# Reading an antibody interface on the toxin RelE

The binder covers a largely helical surface of the addiction module toxin RelE, from Pseudomonadota, where nonpolar side chains lie among charged and polar ones. It is an antibody Fv, and it reaches this surface with its complementarity-determining loops (CDRs). All structures and outcomes here are computed, and none of these antibodies has been made or assayed.

Target sequence: MHIISRTKILQAQRDFTDCSGALEQWYRLTKRVQWQNFAEVKACFPAVDKVGDKYVFDVGGNKLRLIAAIHFNTGKVFVRAVMTHKAYDRGDWK

Starting design: VH: QVQLVQSGAELKKPGASVKLSCKASGYTFTYYTISWVKQATGQGLEWIGEIFALHNLIYYNEKFKGRATLTADKSTSTAYMELRSLRSEDSAVYFCARSQPMIPIDIWGTGTTVTVSS VL: DIQMTQSPSSLSASVGDRVTITCKASDHNGYFLAWYQQKPGQAPRLLISGYSNRDTGVPSRFSGSGTGKDYTLTISSLQPEDFATYYCQQFAFFSRTFGGGTKVEIK

Folding the sequences together gives this model.
Amino acid sequence: MHIISRTKILQAQRDFTDCSGALEQWYRLTKRVQWQNFAEVKACFPAVDKVGDKYVFDVGGNKLRLIAAIHFNTGKVFVRAVMTHKAYDRGDWK
Amino acid sequence: QVQLVQSGAELKKPGASVKLSCKASGYTFTYYTISWVKQATGQGLEWIGEIFALHNLIYYNEKFKGRATLTADKSTSTAYMELRSLRSEDSAVYFCARSQPMIPIDIWGTGTTVTVSS
Amino acid sequence: DIQMTQSPSSLSASVGDRVTITCKASDHNGYFLAWYQQKPGQAPRLLISGYSNRDTGVPSRFSGSGTGKDYTLTISSLQPEDFATYYCQQFAFFSRTFGGGTKVEIK
Repeated sequence: MHIISRTKILQAQRDFTDCSGALEQWYRLTKRVQWQNFAEVKACFPAVDKVGDKYVFDVGGNKLRLIAAIHFNTGKVFVRAVMTHKAYDRGDWK
Repeated sequence: QVQLVQSGAELKKPGASVKLSCKASGYTFTYYTISWVKQATGQGLEWIGEIFALHNLIYYNEKFKGRATLTADKSTSTAYMELRSLRSEDSAVYFCARSQPMIPIDIWGTGTTVTVSS
Repeated sequence: DIQMTQSPSSLSASVGDRVTITCKASDHNGYFLAWYQQKPGQAPRLLISGYSNRDTGVPSRFSGSGTGKDYTLTISSLQPEDFATYYCQQFAFFSRTFGGGTKVEIK
């Protein structure tokens, strides 16, 4: 997948240093795959949820949520936000 | 029922090669990885590598790079591990095992014994 | 690759004892850690995933915890069927590393 953007991932790694490794692994795996549908996303990240038109990834042992839009037809993943589980539960990403 | 059925025991001479098979059933083969794990008699577990057939992703332990080759046949849901230039220290039980990227191994095969002797 | 130092290499305990096994990672592994049980002549069995989540059918006397690079498997009340070798495994960065194992003997 083409990830837009690495800059948001790098900033999240600085903001959440204890999860920097988990964010790097999410990036590296996502960059190396070509997903055709949600089932293939779940094959890589079993804890992923689809919420409306967004995909919500569990990163760092349930510490972070990575929120993305995925365009399967163009092979693009747009990183919208990376936040704590608590911030996500409050709905701060809406 | 999820199963990993491994090929039978192998007796080899030093310098030969062996190709082990692992047939998966009861799940969508391409949505999971197959890892290979070595255990010599009375020894610990050593990861050899894994293959994710859906995306043709293959990862190796550095110790086995150049000697081990992982392949998969999607049509038969079968994974293979070939180990070349066999030595006596390659005598072990070799497990295949199901996992997913960054997920622990949840299902283990029964193992295949490989004996390398002169 | 991340190395895993598991301790002790062996221990003896009585039925009903609390048993603690530790693994130390050489670097942060992002909490990608699992514990396995292996009985003689058998394939390993998954006990704990995500460093603290019991697998299906695993008795509640098994628990896992972790802080930073240090991970612990605890058996709260050792049973005769818990005679086995236990392994930790890290699986960060598309690589898997087992600890050296802990043989638990019941006396």

The prefixes H: and L: mark the antibody's heavy and light chains, and residues without a prefix belong to RelE. Numbering is sequential along each chain and follows no antibody scheme. Each step mutates the incumbent, the best design so far, and mutations carry forward only when the variant replaces it.

## Step 1

Problem: What does adding a hydroxyl in CDR-L1 with L:p.Phe32Tyr do?

Solution: Predicted binding is essentially unchanged, so the starting design remains the incumbent. Either ring rests against Ala22 and Gln25, and the hydroxyl finds no new partner. Elsewhere, H:Tyr59 stops packing against Arg32, at no evident net cost.

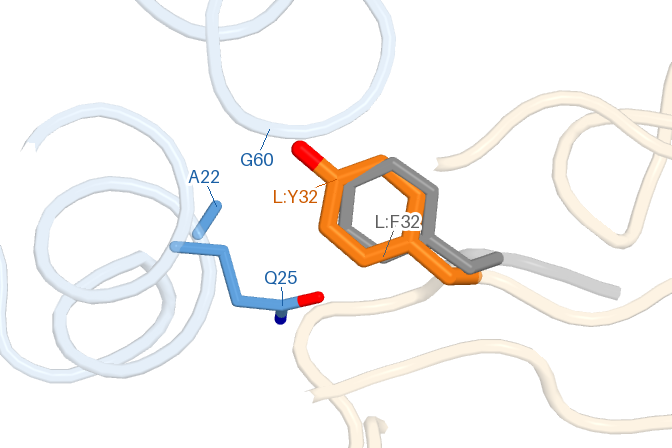
L:p.Phe32Tyr is shown with the old side chain in gray, the new one in orange, and target residues Ala22, Gln25 and Gly60 in blue. Only one of the repeated predictions is pictured each time, with dashes for its possible hydrogen bonds; the discussion ignores those that don't recur across predictions.

## Step 2

Problem: How do tyrosines in CDR-H2 and CDR-L3, H:p.Leu54Tyr/L:p.Phe93Tyr, fare?

Solution: The pair is predicted to be severely damaging and is dropped. In the incumbent, H:Leu54 lies against Glu40, and L:Phe93 against Gly21, Glu24 and Gln25. The variant cannot be placed reliably on RelE, and this step cannot separate the two mutations.

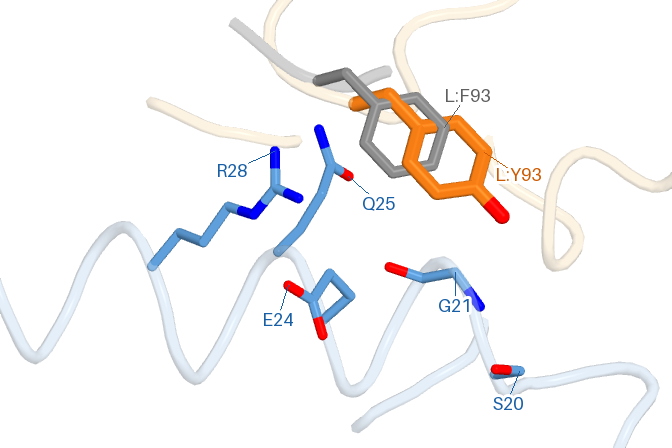
L:p.Phe93Tyr appears with Gly21, Glu24, Gln25 and Arg28.

## Step 3

Problem: What follows from enlarging a CDR-H2 ring with H:p.Phe52Trp?

Solution: The variant is a far poorer predicted binder, and the incumbent stays. H:Phe52 sits on Ala43 and Cys44, whereas the tryptophan design has no dependable binding arrangement. These small helix residues may allow an approach too close to accommodate an indole.

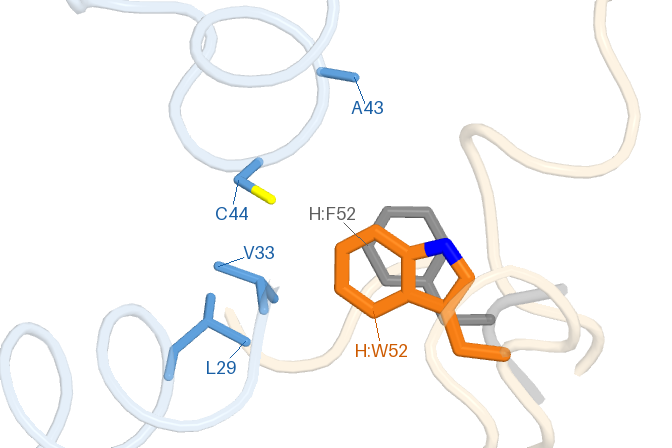
H:p.Phe52Trp is drawn among Leu29, Val33, Ala43 and Cys44.

## Step 4

Problem: What happens when CDR-L1 gains an acid and a hydroxyl through L:p.Gly30Glu/L:p.Phe32Tyr?

Solution: The pair is predicted to strengthen binding, and the variant becomes the incumbent. L:Gly30 has no stable contact, while L:Glu30 grazes Ala22. L:Tyr32 only brushes Ala22, Gln25, Gly60 and Gly61, where phenylalanine packs against the first two. Such faint contacts do not explain the gain. Since the tyrosine alone is neutral in step 1, the glutamate probably matters, by itself or in combination.

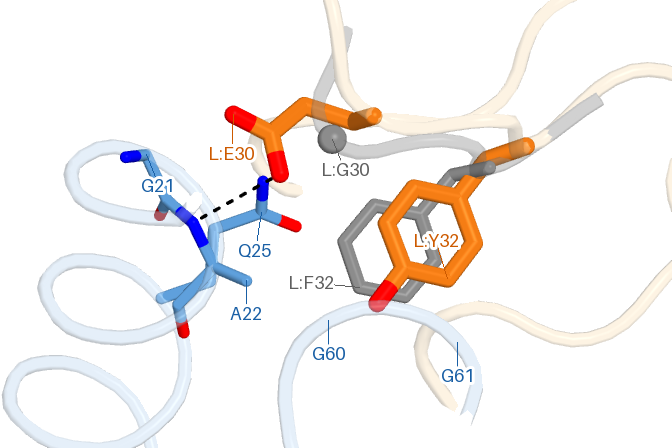
L:p.Gly30Glu/L:p.Phe32Tyr is shown with Ala22, Gln25, Gly60 and Gly61.

## Step 5

Problem: How does exchanging an amide for an imidazole in CDR-H3, H:p.Gln100His, turn out?

Solution: Predicted binding is much weaker, so glutamine stays. H:Gln100 hydrogen-bonds to the Ala43 backbone. Histidine keeps that bond and adds both packing and a backbone bond at Cys44, while the H:Pro101 backbone gains a bond to Gln25. However, H:Phe52 loses Ala43, and L:Phe93 shifts from Gln25 to Glu24. The rearrangement may cost more than the new bonds return.

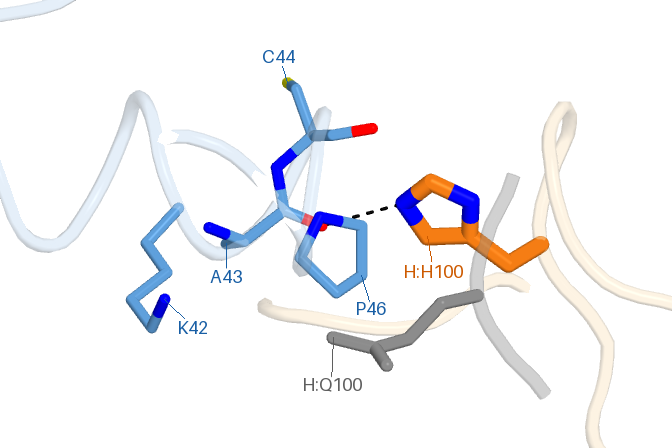
H:p.Gln100His appears beside Lys42, Ala43, Cys44 and Pro46.

## Step 6

Problem: What comes of smaller polar residues in CDR-H2 and CDR-L1, H:p.His55Asn/L:p.Tyr31Asp?

Solution: The variant badly underperforms in silico and is discarded. In the incumbent, H:His55 leans on Val33, and L:Tyr31 has no consistent partner. Lost cover over Val33 or the added charge could be responsible, but no trustworthy complex emerges to decide between them.

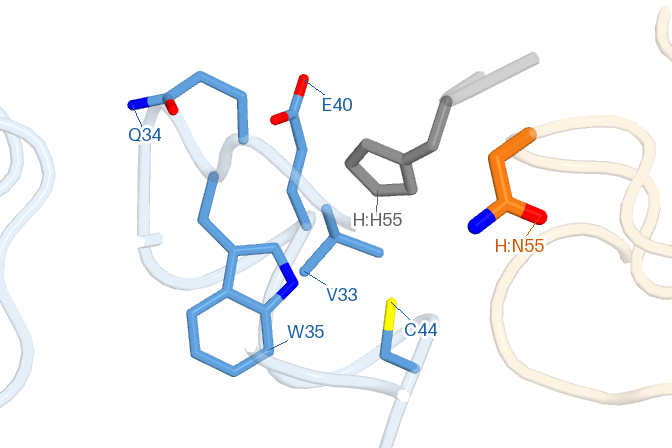
H:p.His55Asn is drawn with Val33, Trp35, Glu40 and Cys44.

## Step 7

Problem: What is the effect of H:p.Tyr31Phe/H:p.Phe52Pro, in CDR-H1 and CDR-H2?

Solution: Together they are predicted to weaken binding greatly, and neither is kept. The original rings share Ala43, with H:Tyr31 also covering Ala39 and H:Phe52 covering Cys44. The variant's placement is uncertain. Proline, which removes an aromatic ring and constrains the backbone, is the likelier cause, though it is not tried alone.

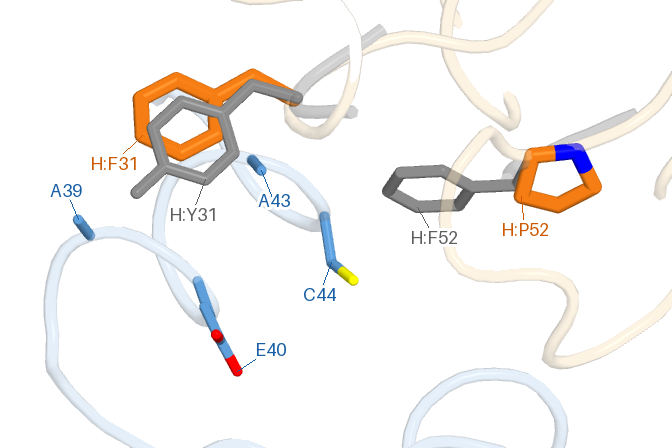
H:p.Tyr31Phe/H:p.Phe52Pro is laid onto the earlier design's pose, beside Ala39, Glu40, Ala43 and Cys44.

## Step 8

Problem: Suppose a CDR-H2 residue grows while one in CDR-L3 shrinks, as in H:p.Tyr59Trp/L:p.Phe94Leu. What results?

Solution: The pair is predicted to be tolerated, without displacing the incumbent. H:Trp59 trades tyrosine's glancing contact with Arg32 for packing against Leu29. L:Leu94 keeps phenylalanine's contact with Leu29 but loses Arg28. Gain and loss may cancel.

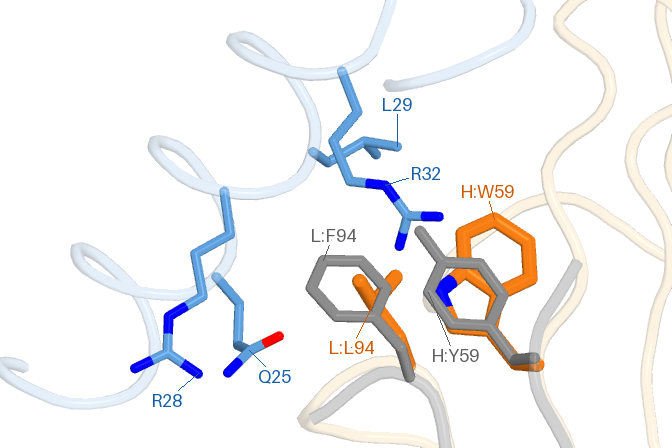
H:p.Tyr59Trp/L:p.Phe94Leu appears with Gln25, Arg28, Leu29 and Arg32.

## Step 9

Problem: How does CDR-H2 respond to glycine, through H:p.Leu57Gly?

Solution: Predicted binding is far weaker, and leucine is retained. Its packing against Arg32 disappears and H:Phe52 loses Ala43, although L:Tyr31 picks up Gly60. Arginine's long aliphatic stem plausibly suits leucine, and glycine may also loosen the loop.

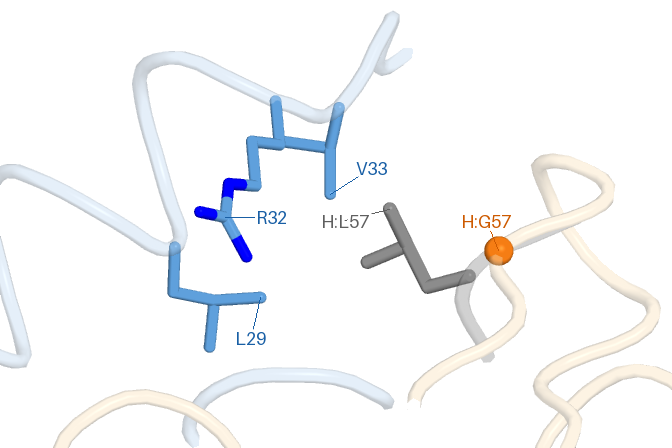
H:p.Leu57Gly is shown near Leu29, Arg32 and Val33.

## Step 10

Problem: What does swapping one ring for another in CDR-H2, H:p.His55Phe, bring?

Solution: The mutation is predicted to be advantageous and joins the incumbent. Histidine packs only against Val33, while phenylalanine also reaches Trp35 and Cys44. These residues form a hydrophobic patch that probably suits a larger, nonpolar ring. Elsewhere, L:Tyr31 gains contact with Gly60.

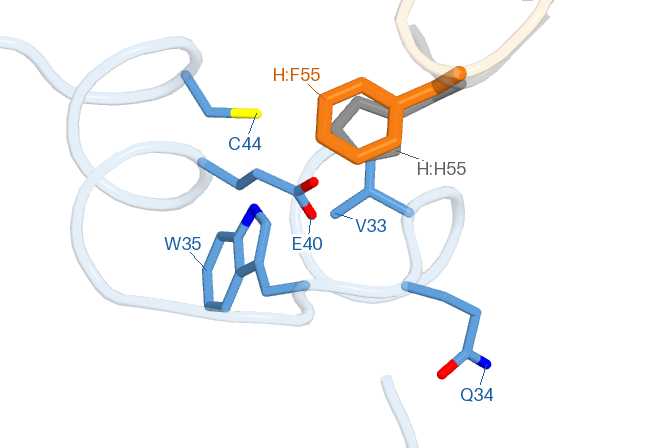
H:p.His55Phe is drawn with Val33, Trp35, Glu40 and Cys44.

## Step 11

Problem: What about a longer aliphatic side chain in CDR-L3, L:p.Ala92Leu?

Solution: The variant performs about equally in silico, so alanine stays. Leucine turns a marginal contact with Gln25 into proper packing, but covering a polar residue with hydrocarbon may offer little reward.

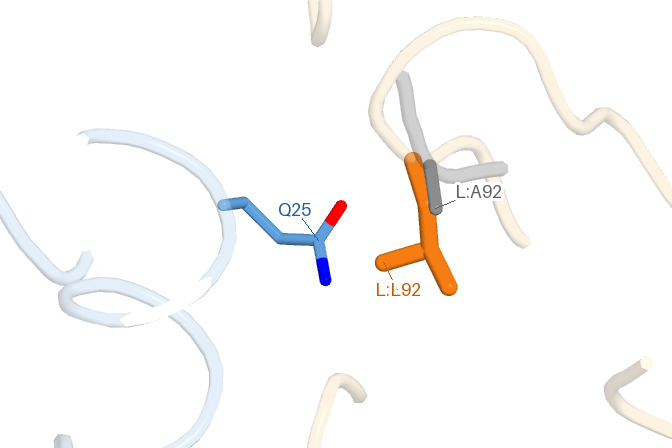
L:p.Ala92Leu appears beside Gln25.

## Step 12

Problem: How does a methyl side chain in CDR-H2, from H:p.Leu57Ala, compare?

Solution: This is a poorer predicted binder and is set aside. Like glycine, alanine fails to maintain leucine's contact with Arg32. That suggests side-chain reach matters here, beyond any flexibility that glycine introduces.

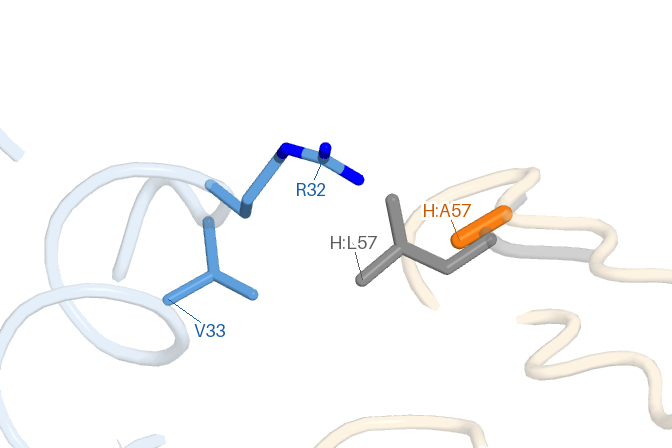
H:p.Leu57Ala is shown with Arg32 and Val33.

## Step 13

Problem: What happens when H:p.Met102Phe puts an aromatic ring in CDR-H3?

Solution: Predicted binding holds level, and the incumbent stands. Phenylalanine preserves methionine's contacts with Gln25 and Phe45 and adds Leu29. Either large hydrophobic residue appears to fill this space adequately.

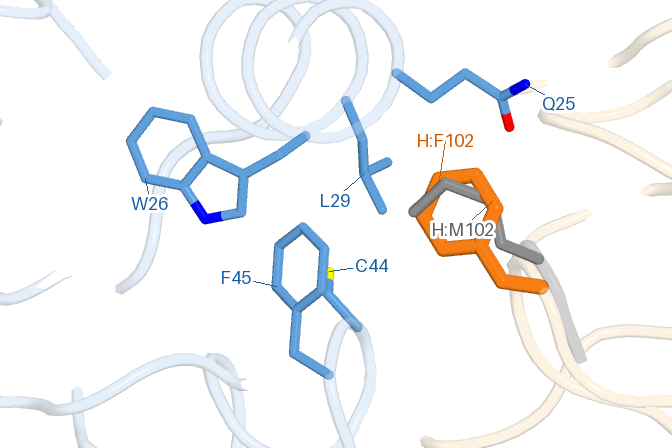
H:p.Met102Phe is drawn among Gln25, Trp26, Leu29 and Phe45.

## Step 14

Problem: How does H:p.Tyr31Ser/H:p.Pro101Val, in CDR-H1 and CDR-H3, fare?

Solution: It underperforms in silico and is not carried forward. Serine merely skims Ala43, where tyrosine covers both Ala39 and Ala43. Valine keeps proline's contact with Leu29 but loses Cys44, and the hydrogen bond from H:Tyr59 to Arg32 also goes. L:Phe93 gains Gly21. Thinner heavy-chain packing is a plausible cause, and either mutation could contribute.

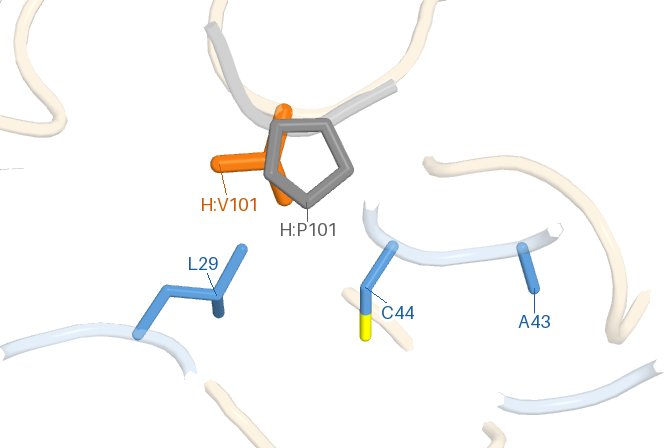
H:p.Pro101Val appears with Leu29, Ala43 and Cys44.

## Step 15

Problem: What does the CDR-H2 mutation H:p.Leu54Tyr do on its own?

Solution: It is predicted to weaken binding sharply, so leucine stays. Tyrosine keeps the packing against Glu40 and even adds a hydrogen bond to it, so the contacts do not explain the loss. Ring bulk or the cost of stripping water from the carboxylate might. This mutation may also account for step 2.

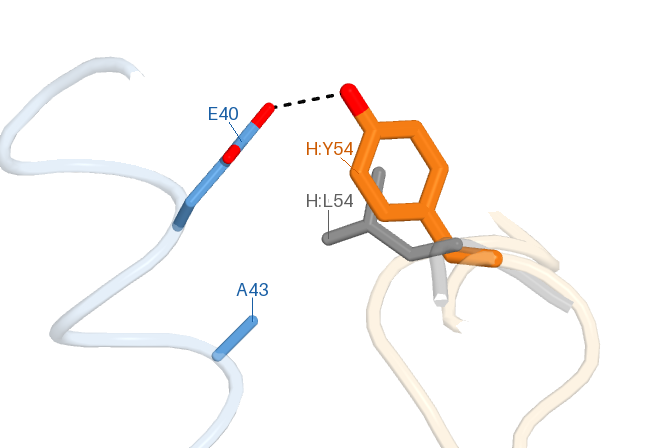
H:p.Leu54Tyr is shown beside Glu40 and Ala43.

## Step 16

Problem: What follows from making a CDR-H1 residue nonpolar with H:p.Thr28Ile?

Solution: The mutation is predicted to be tolerated but brings no gain and is not kept. Neither side chain engages RelE consistently, which probably explains the indifference.

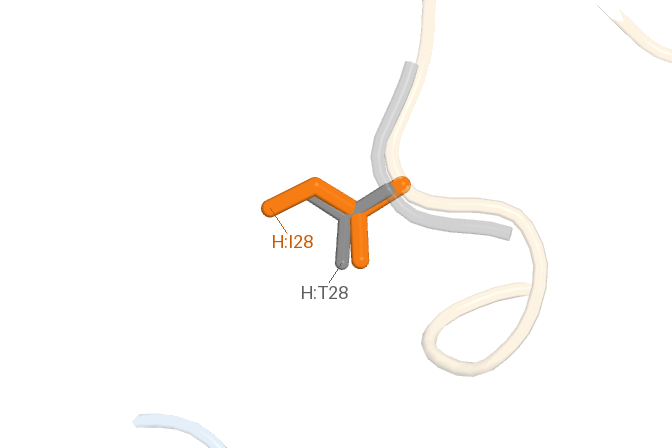
H:p.Thr28Ile is shown with no target residue close enough to draw.

## Step 17

Problem: What results from altering both CDR3 loops with H:p.Gln100His/L:p.Phe93Gly?

Solution: Predicted binding is weaker, and the incumbent remains. Histidine keeps the Ala43 bond and engages Cys44, but gives up glutamine's contact with Pro46. L:Gly93 retains a backbone bond to Gln25 without the ring's packing against Leu29. The backbones of H:Pro101 and L:Phe91 gain bonds to Gln25, yet H:Phe52 leaves Ala43 and Cys44, and H:Leu54 leaves Glu40. The extra bonds seem not to repay the lost packing.

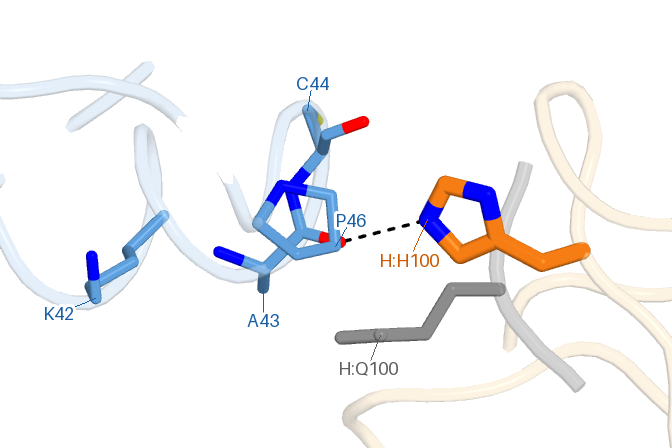
H:p.Gln100His is drawn with Lys42, Ala43, Cys44 and Pro46.

## Step 18

Problem: How does H:p.Gln100His/H:p.Met102Phe, entirely within CDR-H3, turn out?

Solution: The pair is predicted to be damaging and is dropped. Histidine retains Ala43 and Pro46 and adds Cys44, while phenylalanine adds Leu29 to Gln25 and Phe45. H:Pro101, however, loses Cys44. Steps 5 and 13 point to histidine as the likely liability.

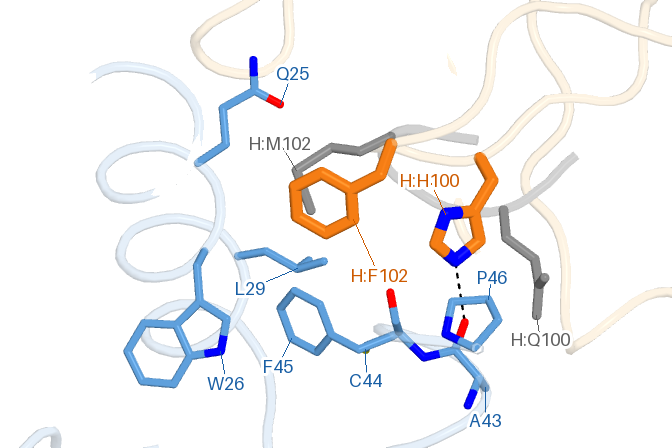
H:p.Gln100His/H:p.Met102Phe appears with Gln25, Leu29, Ala43, Cys44, Phe45 and Pro46.

## What RelE wants from a binder

The best design is the incumbent from step 10, carrying H:p.His55Phe/L:p.Gly30Glu/L:p.Phe32Tyr. It is a far better predicted binder than the starting design, and its interface is modelled with confidence.

Final design: VH: QVQLVQSGAELKKPGASVKLSCKASGYTFTYYTISWVKQATGQGLEWIGEIFALFNLIYYNEKFKGRATLTADKSTSTAYMELRSLRSEDSAVYFCARSQPMIPIDIWGTGTTVTVSS VL: DIQMTQSPSSLSASVGDRVTITCKASDHNEYYLAWYQQKPGQAPRLLISGYSNRDTGVPSRFSGSGTGKDYTLTISSLQPEDFATYYCQQFAFFSRTFGGGTKVEIK

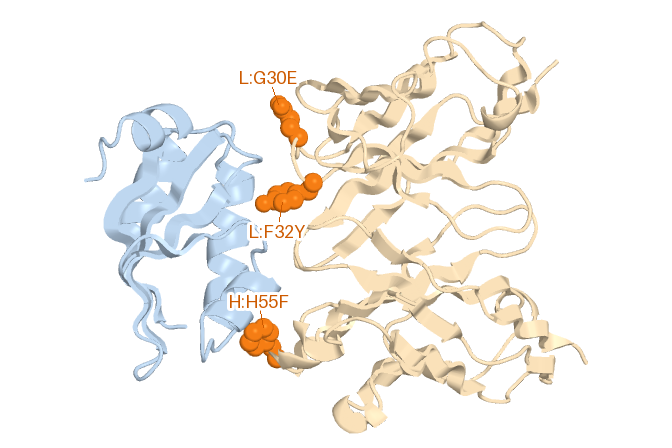
The whole final complex shows RelE in pale blue, the antibody in pale orange, and the side chains that differ from the start as orange spheres.

The predictions favor closely fitted nonpolar side chains in CDR-H2: H:Phe52 on Ala43 and Cys44, H:Phe55 on Val33, Trp35 and Cys44, H:Leu54 against Glu40, and H:Leu57 against Arg32. In CDR-H3 they favor H:Gln100 bonding to the Ala43 backbone, and accept methionine or phenylalanine over Phe45. H:Tyr31 and H:Pro101 add packing that seems worth keeping, although both are mutated only in pairs. The light chain meets Gln25 and Leu29 through L:Phe93, and is predicted to benefit from L:Glu30 together with L:Tyr32 near Ala22.

The predictions disfavor tryptophan in place of H:Phe52, tyrosine in place of H:Leu54, histidine in place of H:Gln100, and trimming H:Leu57 to alanine or glycine. Added hydrogen bonds are an unreliable guide on this surface, where the models prefer fuller cover of the hydrophobic patch with the neighboring packing left intact.